The target was thiamine phosphate synthase from Bacillota.

Target sequence: MLYLITNRHLIKRGDIYSVVSEAYRGGVDAVILREKDLSYNELLPIALKLNNITHQYGKKLIINSCFKTAQKIKADFFHIGYEDYLKQKLNLNNMPYGMSVHNIKEAVYAEQRHAQYVLASHIYPTKCKQGLKPKGLELIKAIKTQVKIPIIALGGISEKNIAKVIQAGAYGVAVMSAIMGSLNPYLSAKYLKQSMFK

Starting minibinder sequence: NNEKLSPGELEARIAAFRGQIPRAAEQGLEAQFDLMRQVAFALDSNGGTAEQFRSFYADLAKGIRPEDKEIMEEMFEQMLRRFD

Co-folded model of the target and the binder:
Amino acid sequence: MLYLITNRHLIKRGDIYSVVSEAYRGGVDAVILREKDLSYNELLPIALKLNNITHQYGKKLIINSCFKTAQKIKADFFHIGYEDYLKQKLNLNNMPYGMSVHNIKEAVYAEQRHAQYVLASHIYPTKCKQGLKPKGLELIKAIKTQVKIPIIALGGISEKNIAKVIQAGAYGVAVMSAIMGSLNPYLSAKYLKQSMFK
Amino acid sequence: NNEKLSPGELEARIAAFRGQIPRAAEQGLEAQFDLMRQVAFALDSNGGTAEQFRSFYADLAKGIRPEDKEIMEEMFEQMLRRFD
Repeated sequence: MLYLITNRHLIKRGDIYSVVSEAYRGGVDAVILREKDLSYNELLPIALKLNNITHQYGKKLIINSCFKTAQKIKADFFHIGYEDYLKQKLNLNNMPYGMSVHNIKEAVYAEQRHAQYVLASHIYPTKCKQGLKPKGLELIKAIKTQVKIPIIALGGISEKNIAKVIQAGAYGVAVMSAIMGSLNPYLSAKYLKQSMFK
Repeated sequence: NNEKLSPGELEARIAAFRGQIPRAAEQGLEAQFDLMRQVAFALDSNGGTAEQFRSFYADLAKGIRPEDKEIMEEMFEQMLRRFD
């Protein structure tokens, strides 16, 4: 599974709707709508339009952080970080959701709270030089032995390492800038998707 | 079973891809991208080098439309990182 995390500020050509549409056409399976600087009133119209686009492609839309938006549009999934989950104490009984986690304990907790998946980050440090052993592959393997829910890997993932991340036991991979900042989101998504299996 | 191509078989495969360059140029961006990707994967899978990929791209690039050059260069540089 290939996931796209949005950041509209990275878009070089078009808008969030065209980028997401082209990403789906290229092989993205789900989008996490993550626009941290938008209020509910600003996010809701974007979420409604993206929800329509997403379902026209037969794909999944995930709403990050704004539970009110997720409820209003009846999103496919809600997404929340471990710390925010502890602080906000939301009633998620009627909302399928996933949780961002950084270690095994958080992943086990997410499963115990009936999260439908975990987003494990960051697998590769963004500021570190390549050539060091990827610490994140060991995190994926360790989480895989402890939980049964899907693991989505995030952080420093590219065409070079995406197949190894899947082989380590990740159900899917999430990317942001590789597609959101691409001059051609269709080709970038297609290339990443093709690289997952080879 | 992931049997690698011999150096001679790899050279023959790359020569066949090079012969496809004129048709890919006629078909446009997606065909040129697909051809470039196939070459990158063939080289990467069979012990090919960055220099072989650069040599192929130099020929492919002659037929890239001006409006597609920036996108294709971006994709080429991304694929080239596989050989580091």

All structures and binding effects here were computed rather than measured, and they could be mistaken.

## Step 1: Leu29

Changing the binder's leucine 29 to asparagine looked like a downgrade in silico. In the starting design, Leu29 sat in helix 2 and rested against the target's Leu187. Asparagine offered that greasy neighbour a polar amide, probably a poor match, and the variant could not be placed reliably on the target. The starting design remained the running best.

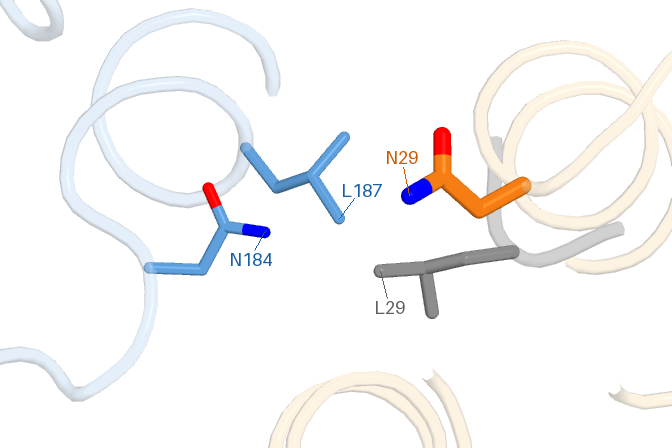
Leucine 29 to asparagine, with the old side chain in gray, the new one in orange, and the target's Asn184 and Leu187 in blue. Throughout, dashed lines are the polar contacts of just the one model drawn; the text goes by what most predictions agree on, which may be fewer bonds.

## Step 2: Leu29

The leucine 29 to aspartate variant was predicted to be a worse binder than the running best. Its bound position was also uncertain. A carboxylate is costly to pull out of water, and the target's Leu187 could offer no compensating charge, which may explain the loss. Leucine stayed.

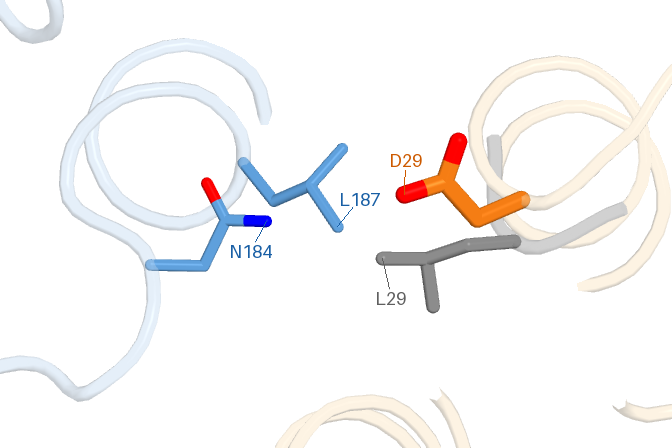
Leucine 29 to aspartate, beside the target's Asn184 and Leu187.

## Step 3: Glu70

For glutamate 70 to tyrosine, the computed call was that binding went down. Glu70, in binder helix 4, had formed a salt bridge with the target's Arg13 and leaned on its Leu183. Tyrosine yielded no dependable complex, so the cause was unclear, though its bulky, rigid ring may have fitted badly. The change was dropped.

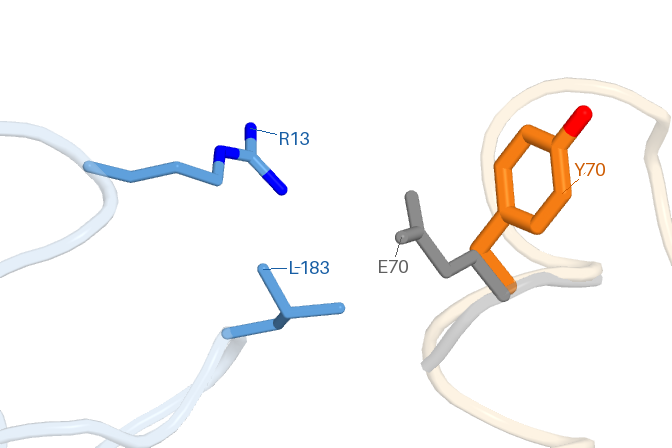
Glutamate 70 to tyrosine, with the target's Arg13 and Leu183.

## Step 4: Phe41

When phenylalanine 41 to tyrosine was modeled, the stability of the complex was essentially unaffected. Phe41, in binder helix 2, had no consistent partner, whereas tyrosine lay against the target's Lys198. An extra contact need not bring a net gain, and phenylalanine was retained.

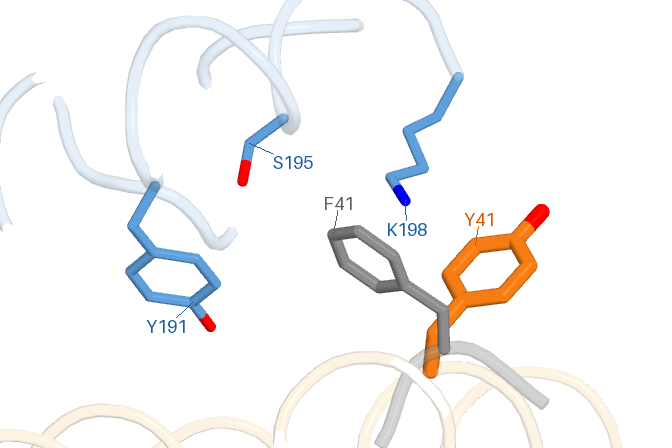
Phenylalanine 41 to tyrosine, near the target's Tyr191, Ser195 and Lys198.

## Step 5: Glu30

With glutamate 30 changed to phenylalanine, predicted affinity sank below that of the running best. From binder helix 2, Glu30 had both touched and hydrogen-bonded to the target's Tyr186 while pairing with its Lys190. Phenylalanine could supply neither the hydrogen bond nor the salt bridge, a likely reason that no clear binding mode emerged. Glutamate stayed.

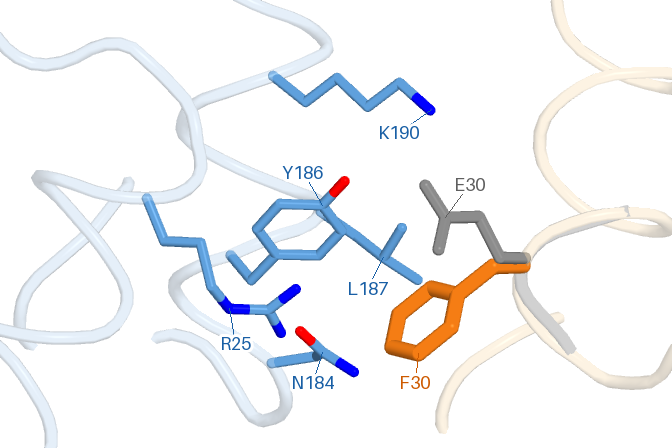
Glutamate 30 to phenylalanine, overlaid on the earlier design's pose, with the target's Tyr186, Leu187 and Lys190.

## Step 6: Glu30

Checked in silico, glutamate 30 to aspartate looked like a wash. The shorter acid preserved the packing and hydrogen bond with the target's Tyr186 and the salt bridge with its Lys190. Together with step 5, this suggested that the carboxylate mattered more than the length of its tether. The running best kept Glu30.

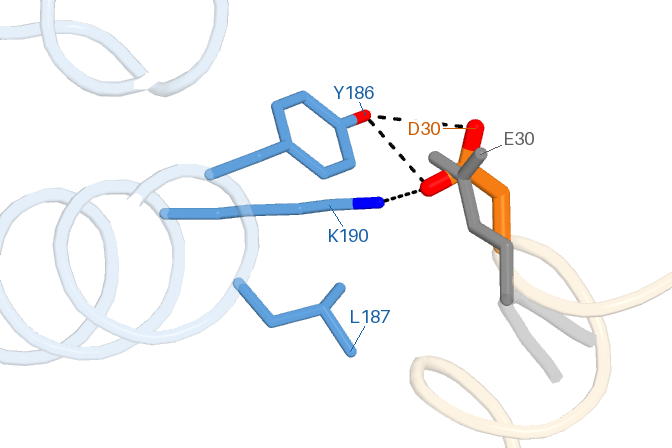
Glutamate 30 to aspartate, with the target's Tyr186, Leu187 and Lys190.

## Step 7: Leu29

The leucine 29 to valine variant was computed to bind worse than the running best and was set aside. It found no trustworthy placement. Valine is hydrophobic, so greasiness alone was apparently insufficient beside the target's Leu187. All three replacements lacked leucine's nonpolar reach and favor helices less, and either shortcoming could have mattered.

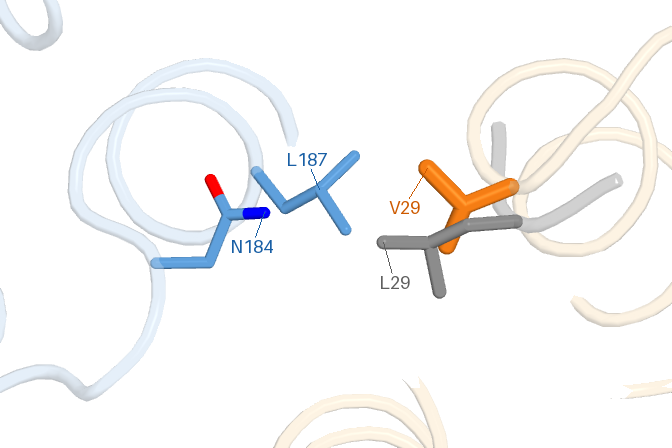
Leucine 29 to valine, next to the target's Asn184 and Leu187.

## Step 8: Glu70

The prediction for glutamate 70 to aspartate was that binding stayed flat. Aspartate only grazed the target's Arg13 and Leu183, giving up the salt bridge at no evident cost. Loss of that bridge therefore seemed an unlikely full explanation for tyrosine's result in step 3. Glu70 remained.

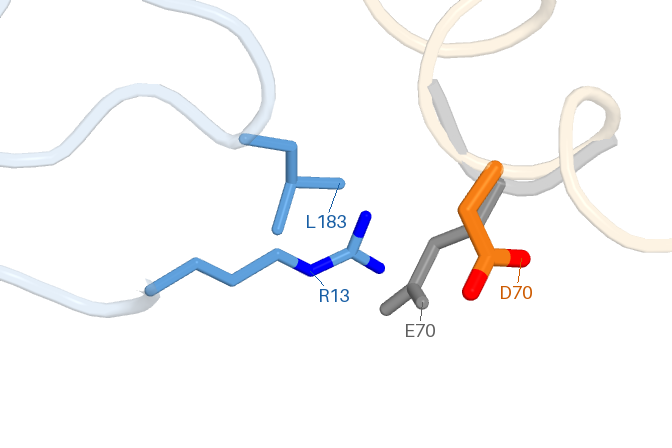
Glutamate 70 to aspartate, near the target's Arg13 and Leu183.

## Step 9: Phe33

Changing phenylalanine 33 to aspartate destabilized the modeled complex. Phe33, in binder helix 2, had nestled against both Leu187 and Tyr191 of the target. A small, charged side chain was presumably unable to cover this largely nonpolar patch, and no convincing bound arrangement appeared. The change was discarded.

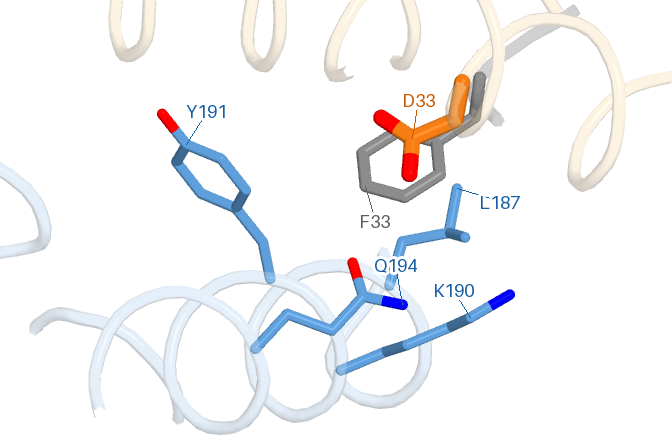
Phenylalanine 33 to aspartate, with the target's Leu187, Lys190, Tyr191 and Gln194.

## Step 10: Phe33

The expected affinity of the phenylalanine 33 to lysine variant fell below that of the running best. Its placement was unresolved too. Lysine has a long hydrocarbon stem, but a flexible chain with a charged tip was probably a poor substitute for a flat ring against the target's Leu187 and Tyr191. Phe33 stayed.

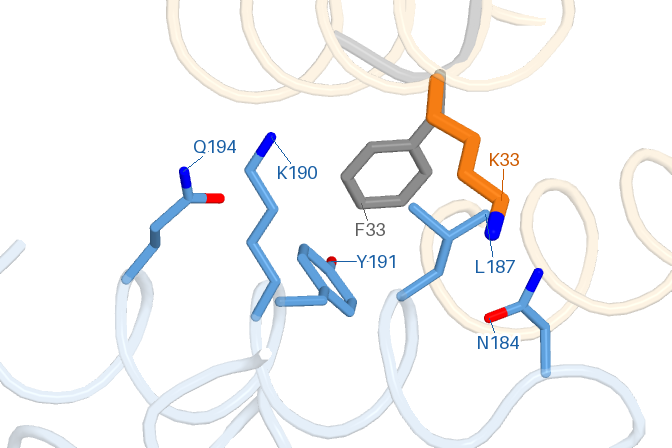
Phenylalanine 33 to lysine, superimposed on the earlier design's pose, with the target's Leu187, Lys190 and Tyr191.

## Step 11: Met75

In silico, methionine 75 to phenylalanine looked like an upgrade. Met75, in binder helix 4, had touched only the target's Tyr191, while the ring also reached Leu187 and Ser188. Elsewhere, the binder's Glu70 lost its salt bridge to target Arg13, and the binder's Glu74 lost its hydrogen bond to the backbone of target Leu183. Broader packing apparently outweighed both losses, and Phe75 entered the running best.

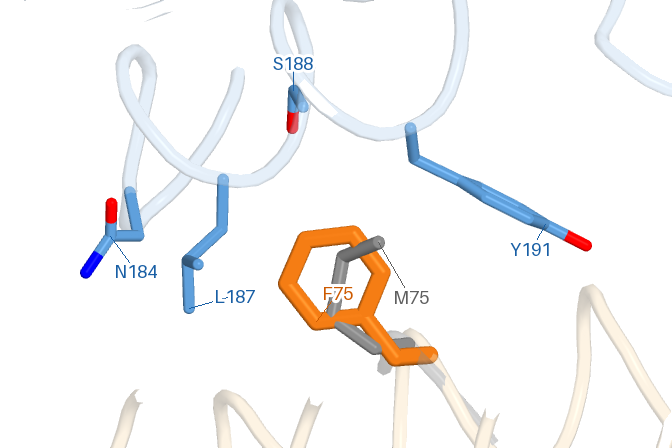
Methionine 75 to phenylalanine, with the target's Leu187, Ser188 and Tyr191.

## Step 12: Phe33

The phenylalanine 33 to isoleucine variant was a worse predicted binder than the new running best. Although isoleucine is nonpolar, it too left the complex poorly defined. With an acid, a base and a branched hydrocarbon all falling short, the target's Leu187 and Tyr191 seemed to prefer a broad aromatic face. Phenylalanine was kept.

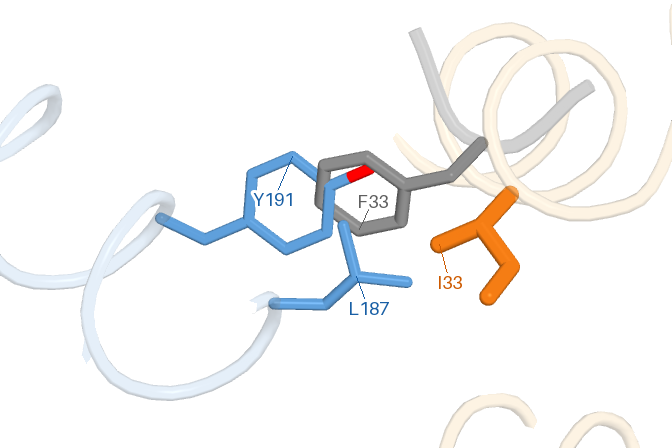
Phenylalanine 33 to isoleucine, beside the target's Leu187 and Tyr191.

## Step 13: Gln78

For glutamine 78 to arginine, the computed call was that binding went up sharply. In the running best, Gln78 of helix 4 merely brushed the target's Glu159 and Tyr191. Arginine formed a salt bridge with Glu159 and hydrogen bonds to the target's Ser188 and Ala178 backbone. Its long reach and charged tip, rich in hydrogen-bond donors, probably let it engage these partners together.

Nearby, the binder's Glu70 regained its bridge to target Arg13 and the binder's Glu74 engaged target Ser182, though both stopped packing against target Leu183. A backbone hydrogen bond between binder Arg81 and target Lys160 also disappeared. Arg78 was carried forward with Phe75.

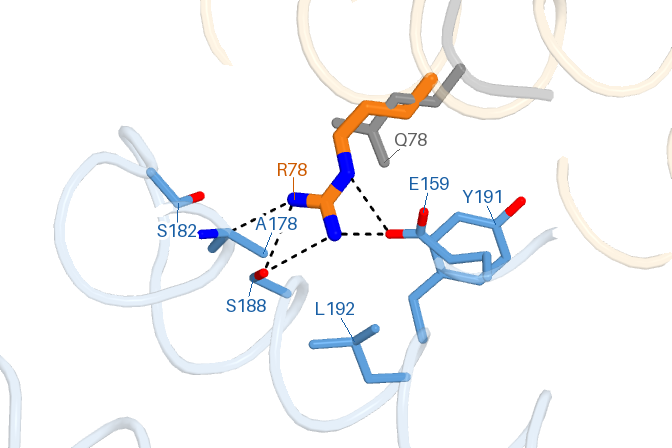
Glutamine 78 to arginine, with the target's Glu159, Ala178, Ser188 and Tyr191.

## Step 14: Arg82

When arginine 82 to histidine was modeled, the complex was about as stable as before. Arg82, in binder helix 4, had hydrogen-bonded to the backbone of the target's Glu159. Histidine instead rested against the target's Glu159 and Lys160 and hydrogen-bonded to its Tyr191. The trade appeared even, and Arg82 stayed.

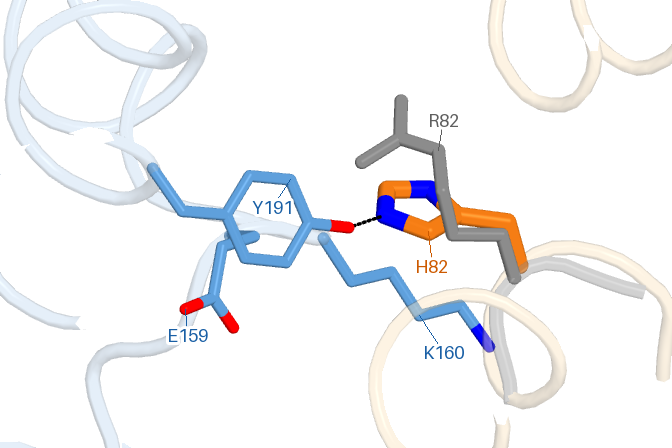
Arginine 82 to histidine, near the target's Glu159, Lys160 and Tyr191.

## Step 15: Glu74

With glutamate 74 changed to phenylalanine, predicted affinity dropped far below that of the running best. In that design, Glu74 of helix 4 hydrogen-bonded to the target's Ser182 and Leu183 backbone. The ring touched both residues but made neither bond, possibly covering polar loop atoms without satisfying them. The binder's Ile71 also lost contact with target Leu183 and Asn184. Gains elsewhere, including a salt bridge from binder Asp44 to target Lys198, evidently did not compensate, and Glu74 was retained.

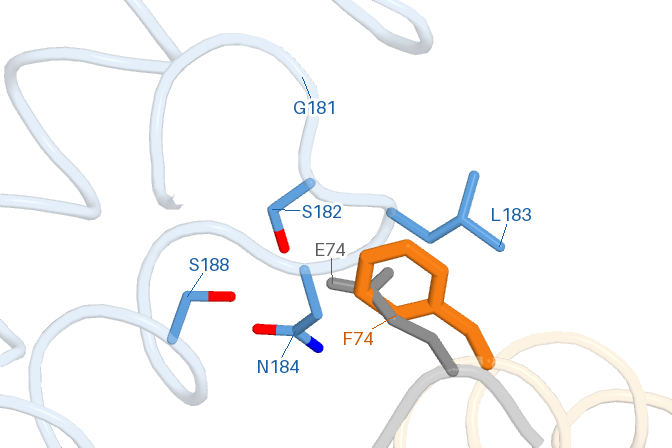
Glutamate 74 to phenylalanine, with the target's Ser182, Leu183 and Asn184.

## Step 16: Arg37

Checked computationally, arginine 37 to methionine looked like an upgrade. Arg37, in binder helix 2, had lain against the target's Tyr191 and Gln194 and hydrogen-bonded to the latter, but its positive charge sat close to the target's Lys198. Methionine kept the packing, and relief from repulsion plausibly outweighed the lost bond.

The binder's Phe41 also settled against target Tyr191 and Gln194, and the binder's Arg82 gained a hydrogen bond to that tyrosine, while binder Ile71 slipped off target Leu183. Met37 joined the running best.

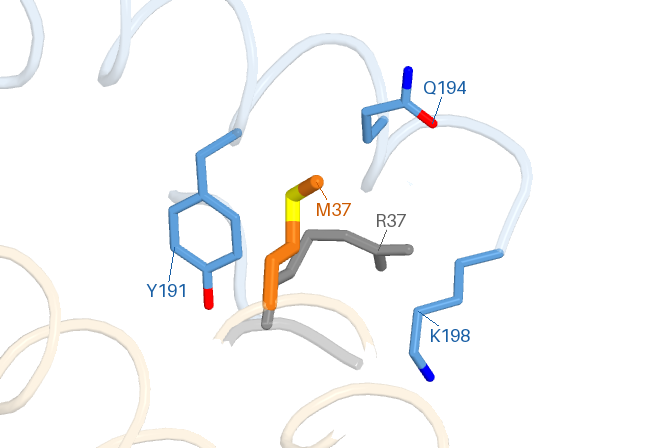
Arginine 37 to methionine, with the target's Tyr191, Gln194 and Lys198.

## Step 17: Glu70

The glutamate 70 to methionine variant was predicted to bind about as well as the running best. It exchanged the salt bridge with the target's Arg13 for nonpolar contact with its Leu183, and the binder's Arg78 picked up contact with target Tyr191. As in step 8, the bridge appeared dispensable. The change was not adopted.

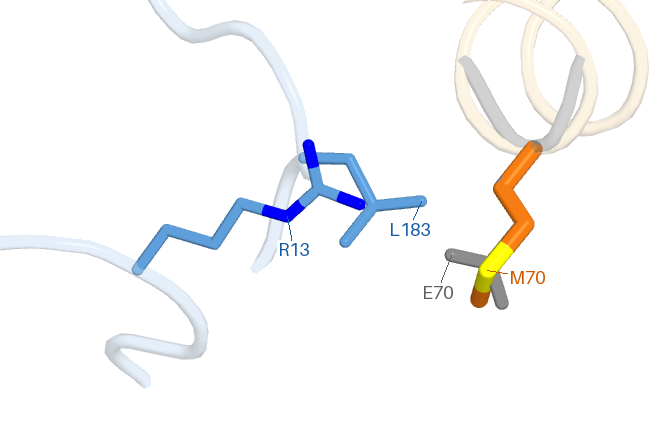
Glutamate 70 to methionine, beside the target's Arg13 and Leu183.

## The resulting design

The best design overall came from step 16 and was predicted to bind far better than the start. It carried methionine 75 to phenylalanine, glutamine 78 to arginine and arginine 37 to methionine.

Final sequence: NNEKLSPGELEARIAAFRGQIPRAAEQGLEAQFDLMMQVAFALDSNGGTAEQFRSFYADLAKGIRPEDKEIMEEFFERMLRRFD

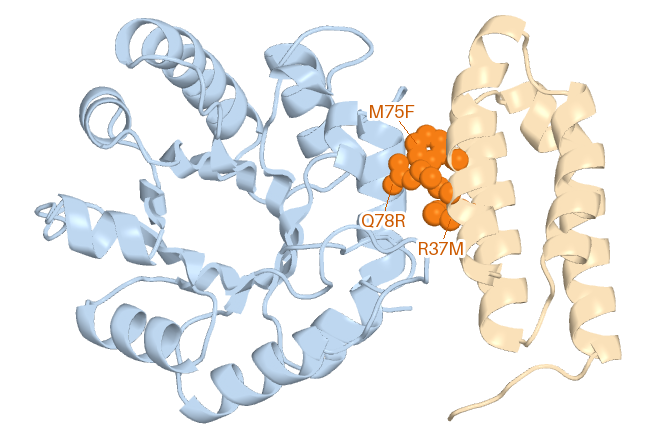
The whole final complex, with the target in pale blue, the binder in pale orange and the side chains that differ from the start as orange spheres.

## What the predictions favored

The predictions favored a binder whose helices 2 and 4 covered the target's Leu187 and Tyr191 with well-fitted nonpolar side chains: leucine at 29, phenylalanine at 33 and 75, and methionine at 37. Around that patch, they favored specific polar partners. Arginine at 78, reaching the target's Glu159, Ala178 and Ser188, gave the largest gain. Either acid at 30 suited the target's Tyr186 and Lys190, and glutamate at 74 suited its loop at Ser182 and Leu183.

Binder positions 41, 70 and 82 allowed some latitude, although tyrosine at 70 was disfavored. The predictions argued against smaller or polar residues at 29, removing the ring at 33, a positive charge at 37 near the target's Lys198, and replacing the hydrogen-bonding acid with a nonpolar ring at 30 or, above all, at 74.